# Fitting a nanobody to porphobilinogen deaminase

A leucine lies on a β-strand of porphobilinogen deaminase from Gammaproteobacteria, its greasy side chain in the middle of a site edged by a helix and loops. The binder aimed at this site is a nanobody. All structures and outcomes here are computed, so each verdict on binding is a prediction from a modeled interface, not a measurement.

Target: MDDQRVRALLAPLNHHETATRIFCERAMNNRLQGGCQVPIGSYSELQGDQIWLRALVGEPDGSKMVRGEITGPAIDGEALGTQLAEQLLADGAKEILDELYGNA

Starting nanobody: QVQLVESGGGLVQPGGSLRLSCAASGFSFDETIHNWYRQVPGQGLEWVTSIFSPLNINYADSVKGRFTVSRDNPKSTVSLQMNSLKPEDTGVYYCMAWSFGRDEEPHWGQGTQVTVSS

Folding the sequences together gives this model.
């Protein structure tokens, strides 16, 4: 088998960009999902060496949401994901999560 | 105009399966998070699952391992495969979508009835 040709067809750009986005989005989601069951979603886009991450946390009944975004170097994607989660918590997502876990 | 239409509900015996579909139109399907909710008789609206991508899926504990959500972006549909159904899964199932950064209000479907009974 032509290993060099197969490696070229699996070019790192395609896999690397997908992995970069996944790790960024997972870092955001994981910071928020410490045992809670709420609507949480994130979406990222790469533009050169930058990543743009958007996310939301919704009330369990779907009545309202907290949303935000962050941009930075794609190499920092996991840290950016965690940072966006902290922003969402400060912006009202903490109250949503606290209602799920008890009287806040 | 945004529209979400659920289908696939019906009557099924305990232990059975159903597959729900949510057809979406009037918005950019790729930039939305899709959700399934259910209205269980005598209870409020209950979140069931959320999906943006195959690697960004969350389930309520009550349905983990039994329900599988998927999306088909070319067909603008979201599906919910429900296996090992129980009487407590009975309810009206709604799909709902939120757009990232474009529209703050959720878009709801009209619902489809699922009844799990002997």
């Amino acid at each position: 088998m032509d290993d060099q040709r197969v490696r070229a067809l699996l070019a790192p750009l395609n896999h690397h960009e997908t992995a970069t986005r996944i790790f960024c989005e997972r870092a955001m989601n994981n910071r928020l999902q410490g045992g809670c069951q709420v609507p949480i979603g994130s979406y990222s886009e790469l533009q050169g060496d930058q990543i743009w991450l958007r996310a939301l946390v919704g009330e369990p009944d779907g009545s309202k949401m907290v949303r935000g975004e962050i941009t930075g170097p794609a190499i920092d994607g996991e840290a950016l994901g965690t940072q966006l989660a902290e922003q969402l918590l400060a912006d009202g997502a903490k109250e949503i999560l606290d209602e799920l876990y008890g009287n806040a | 105009q945004v529209q979400l239409v659920e289908s696939g509900g019906g009557l099924v015996q305990p232990g059975g399966s159903l597959r729900l579909s949510c057809a979406a139109s009037g918005f950019s399907f790729d930039e939305t998070i899709h959700n399934w909710y259910r209205q269980v008789p005598g209870q409020g609206l209950e979140w069931v699952t959320s999906i943006f991508s195959p690697l960004n899926i969350n389930y309520a504990d009550s349905v983990k391992g039994r329900f599988t959500v998927s999306r088909d972006n070319p067909k603008s549909t979201v599906s919910l495969q429900m296996n090992s159904l129980k009487p407590e899964d009975t309810g009206v199932y709604y799909c709902m979508a939120w757009s990232f950064g474009r529209d703050e209000e959720p878009h709801w479907g009209q619902g489809t009835q699922v009844t799990v009974s002997s």

Numbering is sequential along each chain, not by an antibody scheme. The leucine is target L56, initially touched by binder I33 in CDR1 and by W98 and F100 in CDR3. Binder CDR2 reaches target Y43 and the helix bearing I22 and N29, while framework Y37 and W47 rest on target loops.

Each step mutates the running best, at first the starting nanobody. Mutations are always in the binder and are carried forward only if the variant comes out ahead.

## The central strands and neighboring helix

Step 1. How does I33P + N56P + G101N compare with the start?

Prediction: It comes out behind, with no reliable pose. Binder I33 had packed on target L56, and binder N56 had hydrogen-bonded to target N29 and S42, while binder G101 had no steady contact. Proline lacks asparagine's polar groups and restricts the backbone, so lost bonds or distorted loops could be responsible.

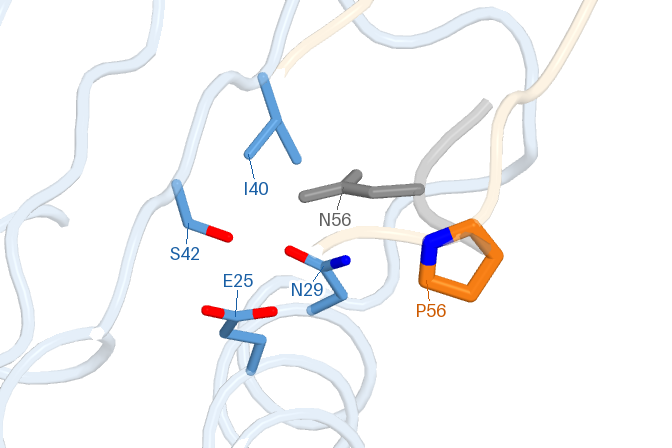
N56P near target E25, N29, I40 and S42, with the old side chain gray, the new one orange and target residues blue. Throughout, dashed lines are the polar contacts of just the one model drawn; a bond that most other predictions lack is treated as absent in the text.

Step 2. What happens with N56H + W98Y?

Prediction: The pair falls behind, and its placement is uncertain. Besides replacing the hydrogen-bonding asparagine, it shrinks the CDR3 ring that covered target P39, L56, G58, G62 and M65. Without a dependable pose, neither mutation can be blamed.

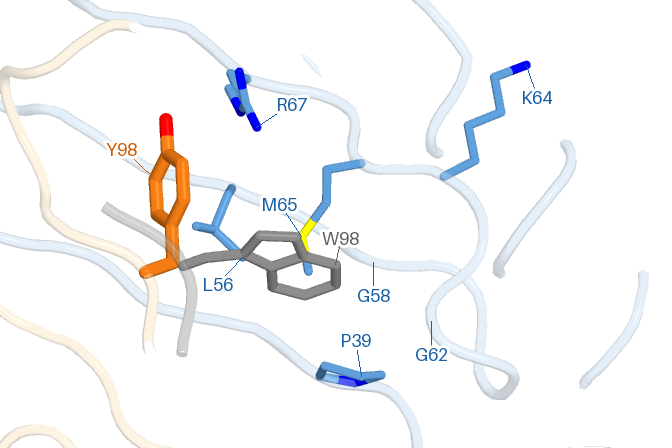
W98Y near target P39, L56, M65 and R67.

Step 3. Where does I33F + N56H + I57P land?

Prediction: Far ahead, and it becomes the running best. Binder F33 keeps target L56 and extends over P39, I40 and G41, where a flat ring plausibly suits the exposed backbone. Binder H56 exchanges the old bonds for packing on target I22 and E25 and a hydrogen bond to E25. Position 57 has no steady contact before or after, though proline may stiffen CDR2. Nearby, binder F52 gains target G41 and S42, while binder F100 leaves target Y43. N56H also appeared in step 2, so the accompanying mutations matter.

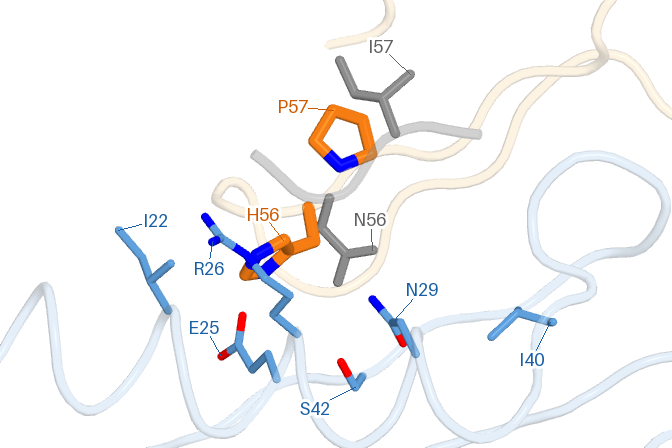
N56H and I57P near target I22, E25, R26 and N29.

Step 4. How does F33Q + N35S + F100V fare?

Prediction: This variant comes out far behind and cannot be placed with confidence. It removes the new ring at 33 and the F100 ring, which lay along target R54, L56 and R67 to E69. Binder N35 only grazed target P39, so losing the two aromatic surfaces is the likelier cause.

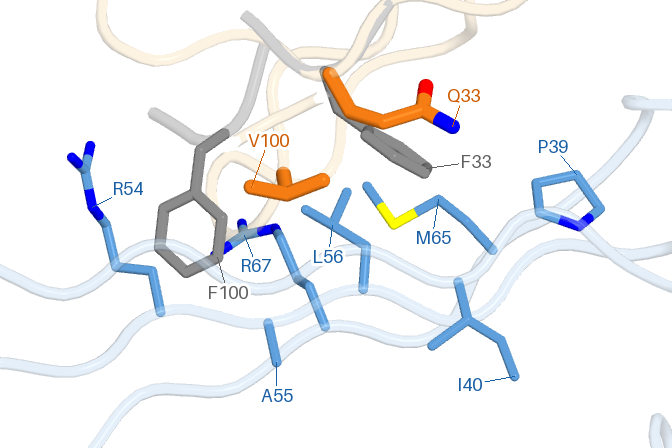
F100V and F33Q, laid onto the earlier design's pose, near target P39, I40, R54, L56 and R67.

Step 5. What follows from S50T + S53E + E104S?

Prediction: The design drops far behind. Binder S53 in CDR2 had hydrogen-bonded to target E25 and paired its backbone with target S42. Glutamate loses both bonds and puts a negative charge beside E25, a probable source of repulsion. Binder F33 also slips off target P39 and I40. Positions 50 and 104 make only faint contact either way.

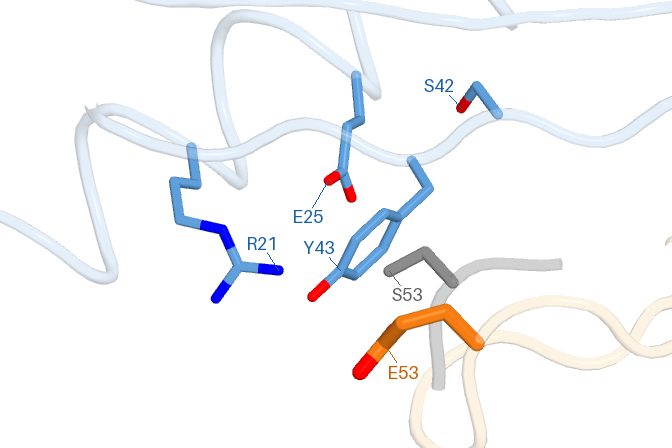
S53E near target R21, E25, S42 and Y43.

## CDR3 and the strand surface

Step 6. How does L55M + F100I compare?

Prediction: It comes out behind. In CDR2, M55 keeps target R21 and adds I22. In CDR3, however, I100 retains only target L56, giving up the ring's wider packing and the backbone hydrogen bond to target R67. Salt bridges form from binder E31 to target R54 and from binder E104 to target R67, but they apparently cannot make up the loss.

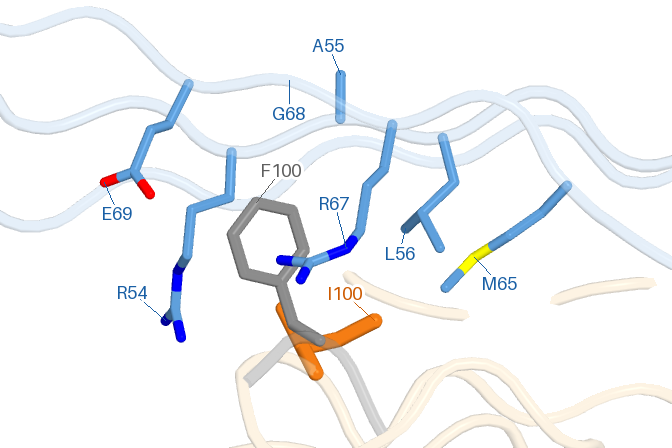
F100I near target R54, L56, R67, G68 and E69.

Step 7. What is the outcome of F29H + W98Y?

Prediction: The pair comes out ahead and is carried forward as the running best. Binder W98 had lain against target P39, G58, G62, K64 and M65. Y98 instead packs on target L56, M65 and R67 and hydrogen-bonds to R67, a natural role for a ring with a polar tip. Binder F33 gains target M65, and the backbone of binder D30 bonds to target R54, although D30 also nears the like-charged target E45.

Position 29 makes no steady contact either way, which points toward the tyrosine without isolating it. W98Y was in the losing pair of step 2, so any benefit seems to depend on its surroundings.

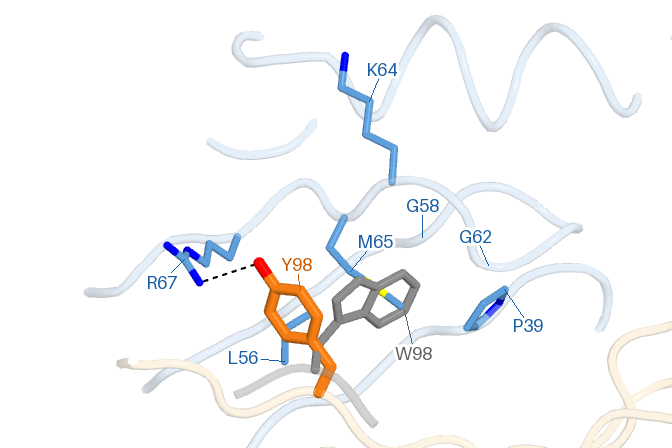
W98Y near target P39, L56, K64, M65 and R67.

Step 8. Where does F33A + S50N + Y98E leave the design?

Prediction: Far behind, without a credible pose. Binder F33 and Y98 both covered target L56 and M65, whereas S50 scarcely touched the target. Alanine probably leaves a gap, and glutamate, though opposite in charge to target R67, is a poor partner for leucine and methionine.

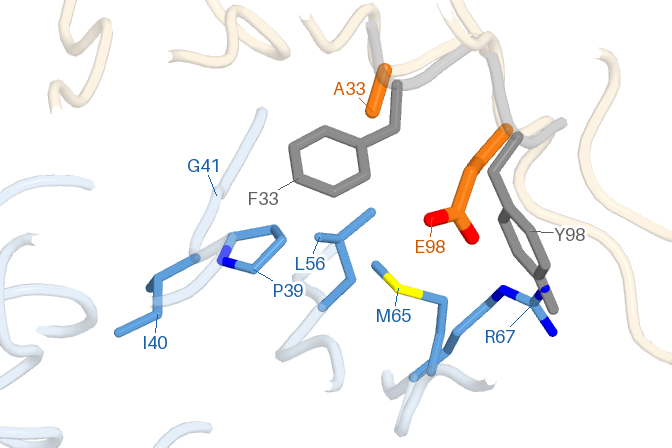
F33A and Y98E near target P39, L56, M65 and R67.

## Where CDR1 and CDR2 meet the target

Step 9. What comes of F33V + S53T + L55D?

Prediction: The modeling puts it far behind and finds no trustworthy arrangement. Valine offers less surface than the ring that spanned target P39 to G41. Threonine adds a branch at the serine bonded to target E25 and S42. Aspartate replaces a leucine packed on target R21 and I22, bringing charge to an acid-bearing helix. Any of these could contribute.

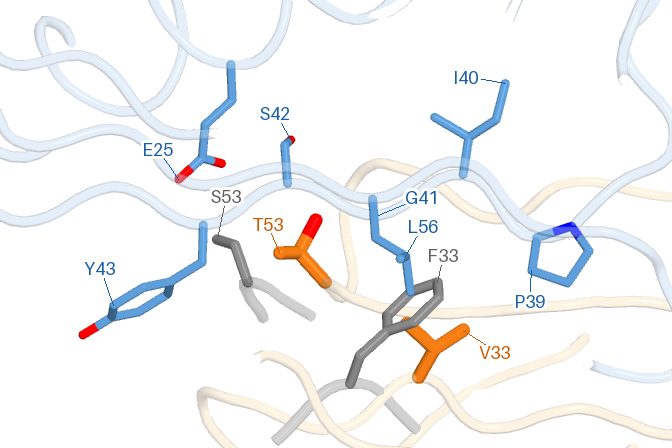
F33V and S53T near target E25, P39, G41, S42 and L56.

Step 10. How does F33L + Y59R perform?

Prediction: It finishes behind the running best. Binder L33 holds target P39, I40 and L56 but misses G41 and M65. Binder Y98 shifts as well, bonding to the backbone of target K64 and losing both L56 and its bond to R67. CDR2 position 59 merely brushes target G35 and C36 with either side chain, suggesting that leucine fills the center less well than phenylalanine.

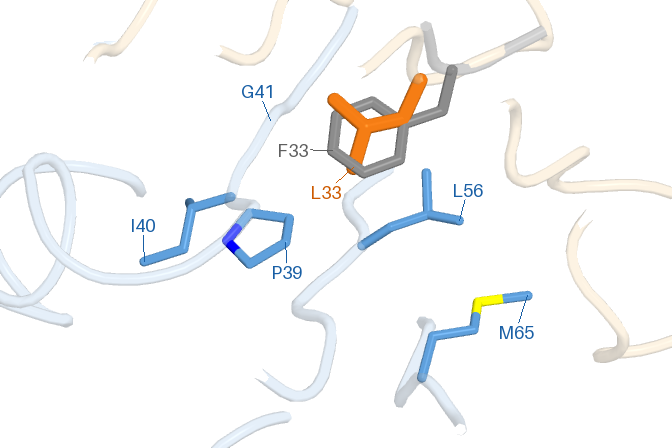
F33L near target P39, I40, G41, L56 and M65.

Step 11. What does D30I + F52W do?

Prediction: These mutations come out behind. Binder I30 removes the like-charge pairing with target E45 and packs on target Y43, but loses the backbone bond to R54. Binder W52 keeps the phenylalanine's contacts with target G41, S42, Y43, R54 and L56 and adds A55, while binder E104 gains a salt bridge to target R67. The mostly favorable contact changes do not explain the result.

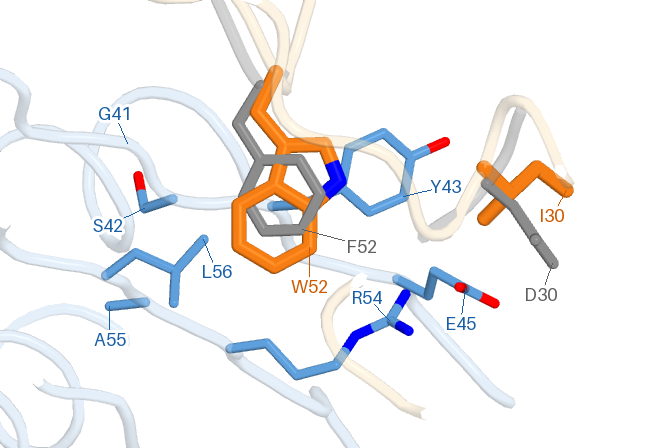
F52W and D30I near target Y43, E45, R54, A55 and L56.

Step 12. How does F52I + S53G turn out?

Prediction: The variant lands far behind, and its pose shifts. Binder I52 touches only target Y43, and G53 loses the serine's bonds to target E25 and S42, making no steady contact. Binder D30 also lets go of target R54. The ring and serine together probably hold CDR2 against the strand edge.

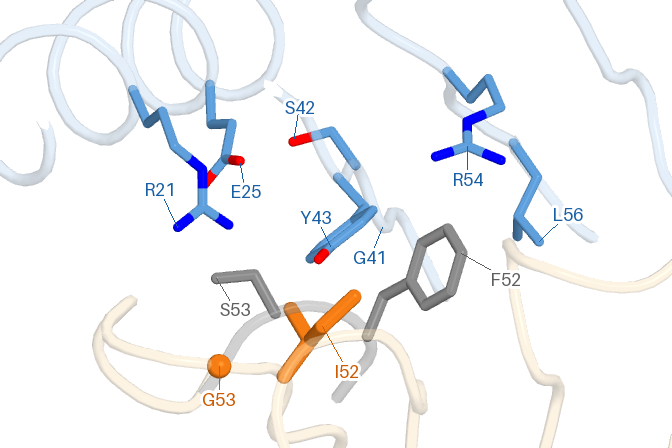
F52I and S53G near target E25, G41, S42, Y43 and L56.

## The helix and the strands on either side of the center

Step 13. Where does H56E + F100E rank?

Prediction: Behind the running best. Binder E56 still packs on target I22, E25 and R26 and forms a salt bridge with R26, but loses histidine's hydrogen bonds to E25 and the I22 backbone. Binder E100 makes no steady contact, despite the ring having lain on target R54 and R67. Opposite charge alone seems not to replace that packing.

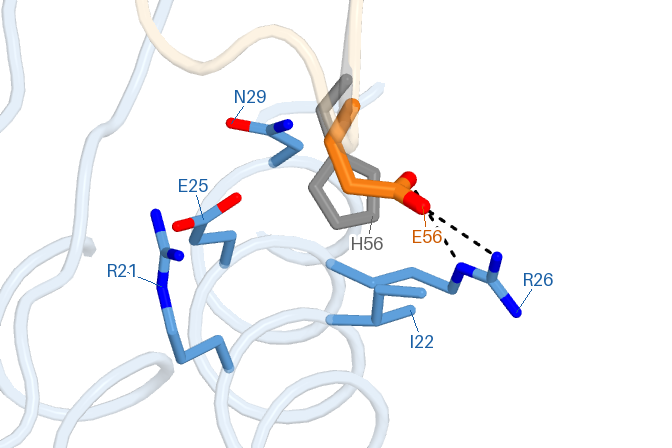
H56E near target I22, E25 and R26.

Step 14. What results from Y98V + S99A + F100I?

Prediction: The trio comes out far behind. Binder V98 retains only target M65 and I100 only target L56, and both positions lose their hydrogen bonds to target R67. Position 99 skims R67 before and after. Short, branched side chains appear unable to span the surface that the CDR3 rings covered.

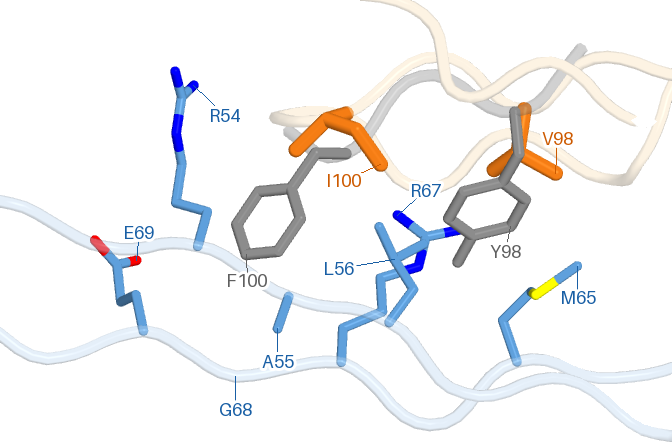
F100I and Y98V near target R54, L56, M65 and R67.

Step 15. How does D30V + F33Q compare?

Prediction: It ends up behind. Binder V30 keeps the backbone bond to target R54, packs on Y43 and removes the charge near E45. Binder Q33 keeps target L56 and bonds to the G41 backbone, but abandons P39, I40 and M65. Binder F52 also loses target L56. The new hydrogen bond is probably worth less than the ring's coverage.

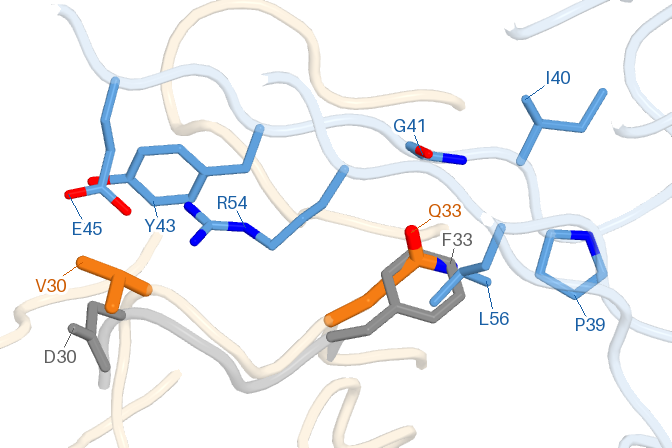
F33Q and D30V near target P39, G41, Y43, R54 and L56.

Step 16. What happens with F33V + L55G + H56N?

Prediction: This combination falls far behind, with no convincing docked structure. It shrinks the central ring, removes the leucine resting on target R21 and I22, and restores asparagine where histidine bonded to target E25. Weakening the hold on strands and helix together may be too much.

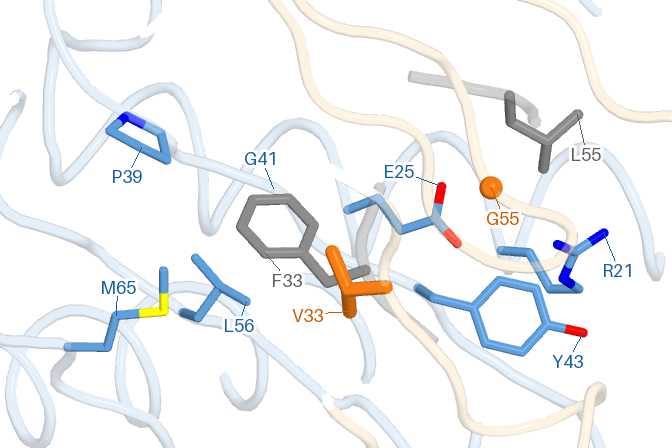
F33V and L55G near target R21, E25, P39, G41 and L56.

## Aromatic positions across the interface

Step 17. Where does F52Y + P54W + Y98W stand?

Prediction: It comes out far behind, and the pose is unresolved. Every replacement is larger. Binder F52 and P54 both packed on target Y43, so an added hydroxyl and a bulky indole may crowd CDR2. Tryptophan at 98 also removes the hydroxyl available to target R67, although earlier designs docked with it.

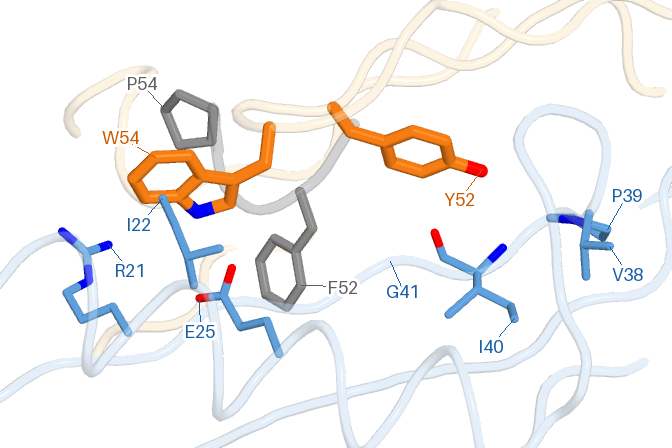
F52Y and P54W near target I22, E25, P39, I40 and G41.

Step 18. How does F33Y + Y98M fare?

Prediction: The pair trails far behind. Binder Y33 preserves most of the phenylalanine's packing but loses target P39. Binder M98 touches only target M65, giving up L56 and the hydrogen bond to R67, and binder D30 loses its bond to target R54. The larger contact loss is at 98, though the extra hydroxyl at 33 may also matter.

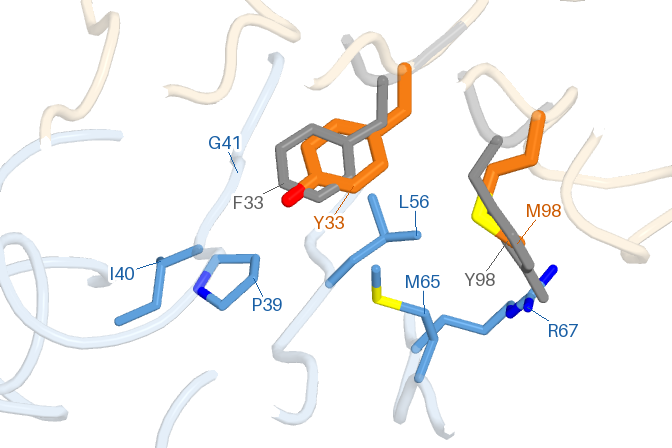
F33Y and Y98M near target P39, L56, M65 and R67.

Step 19. What is the effect of H56M + F100E?

Prediction: The design comes out behind. Binder M56 packs on target E25 and R26 but loses I22 and the histidine's hydrogen bonds. Binder E100 only grazes target R54 and R67. As in step 13, both positions change together, so their costs cannot be separated.

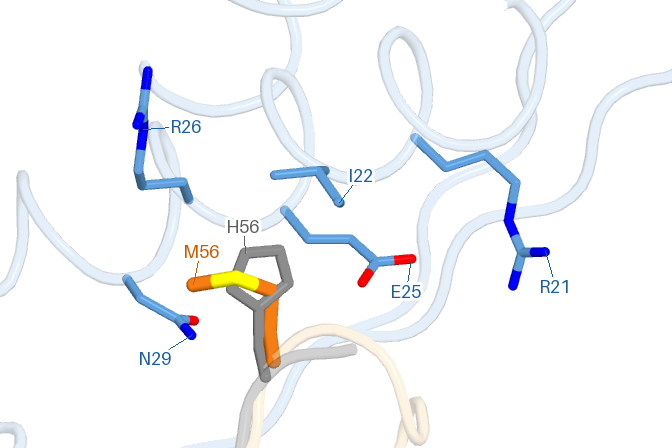
H56M near target I22, E25 and R26.

## The assembled interface

The overall best is the step 7 design, carrying F29H + I33F + N56H + I57P + W98Y. It comes out far ahead of the start in the prediction, with a moderately confident interface.

Its sequence: QVQLVESGGGLVQPGGSLRLSCAASGFSHDETFHNWYRQVPGQGLEWVTSIFSPLHPNYADSVKGRFTVSRDNPKSTVSLQMNSLKPEDTGVYYCMAYSFGRDEEPHWGQGTQVTVSS

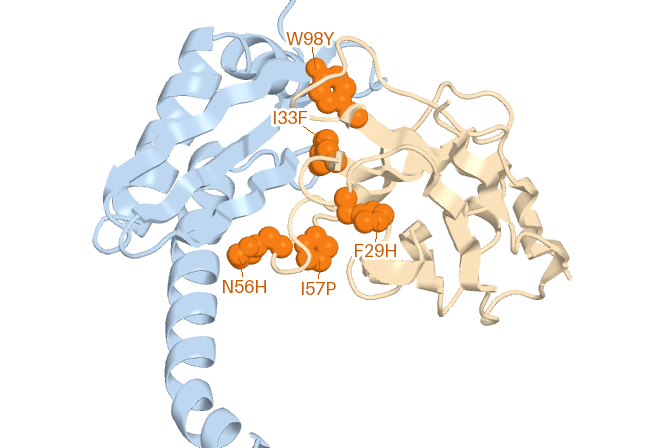
The whole final complex, with the target pale blue, the binder pale orange and side chains that differ from the start as orange spheres.

## What this target wants

The predictions favor aromatic rings gathered around target L56. Binder F33 covers target P39 to G41 and M65, and binder F52 follows the strand through target Y43. In CDR3, Y98 combines packing with a hydrogen bond to target R67, while F100 spreads over target R54 and R67 to E69.

Toward the helix, they favor a small hydrogen-bonding serine at binder 53, a hydrophobic side chain at 55, and a histidine at 56 that both packs and bonds to target E25. Binder Y37, W47 and N58 provide further contacts, though no step tests them.

They disfavor swapping the rings for aliphatic or charged side chains, placing an acid at binder 53 beside target E25, and enlarging CDR2 around target Y43. New salt bridges do not rescue the variants that lose ring packing. Because every step combines mutations, these preferences are inferences about side chains working together.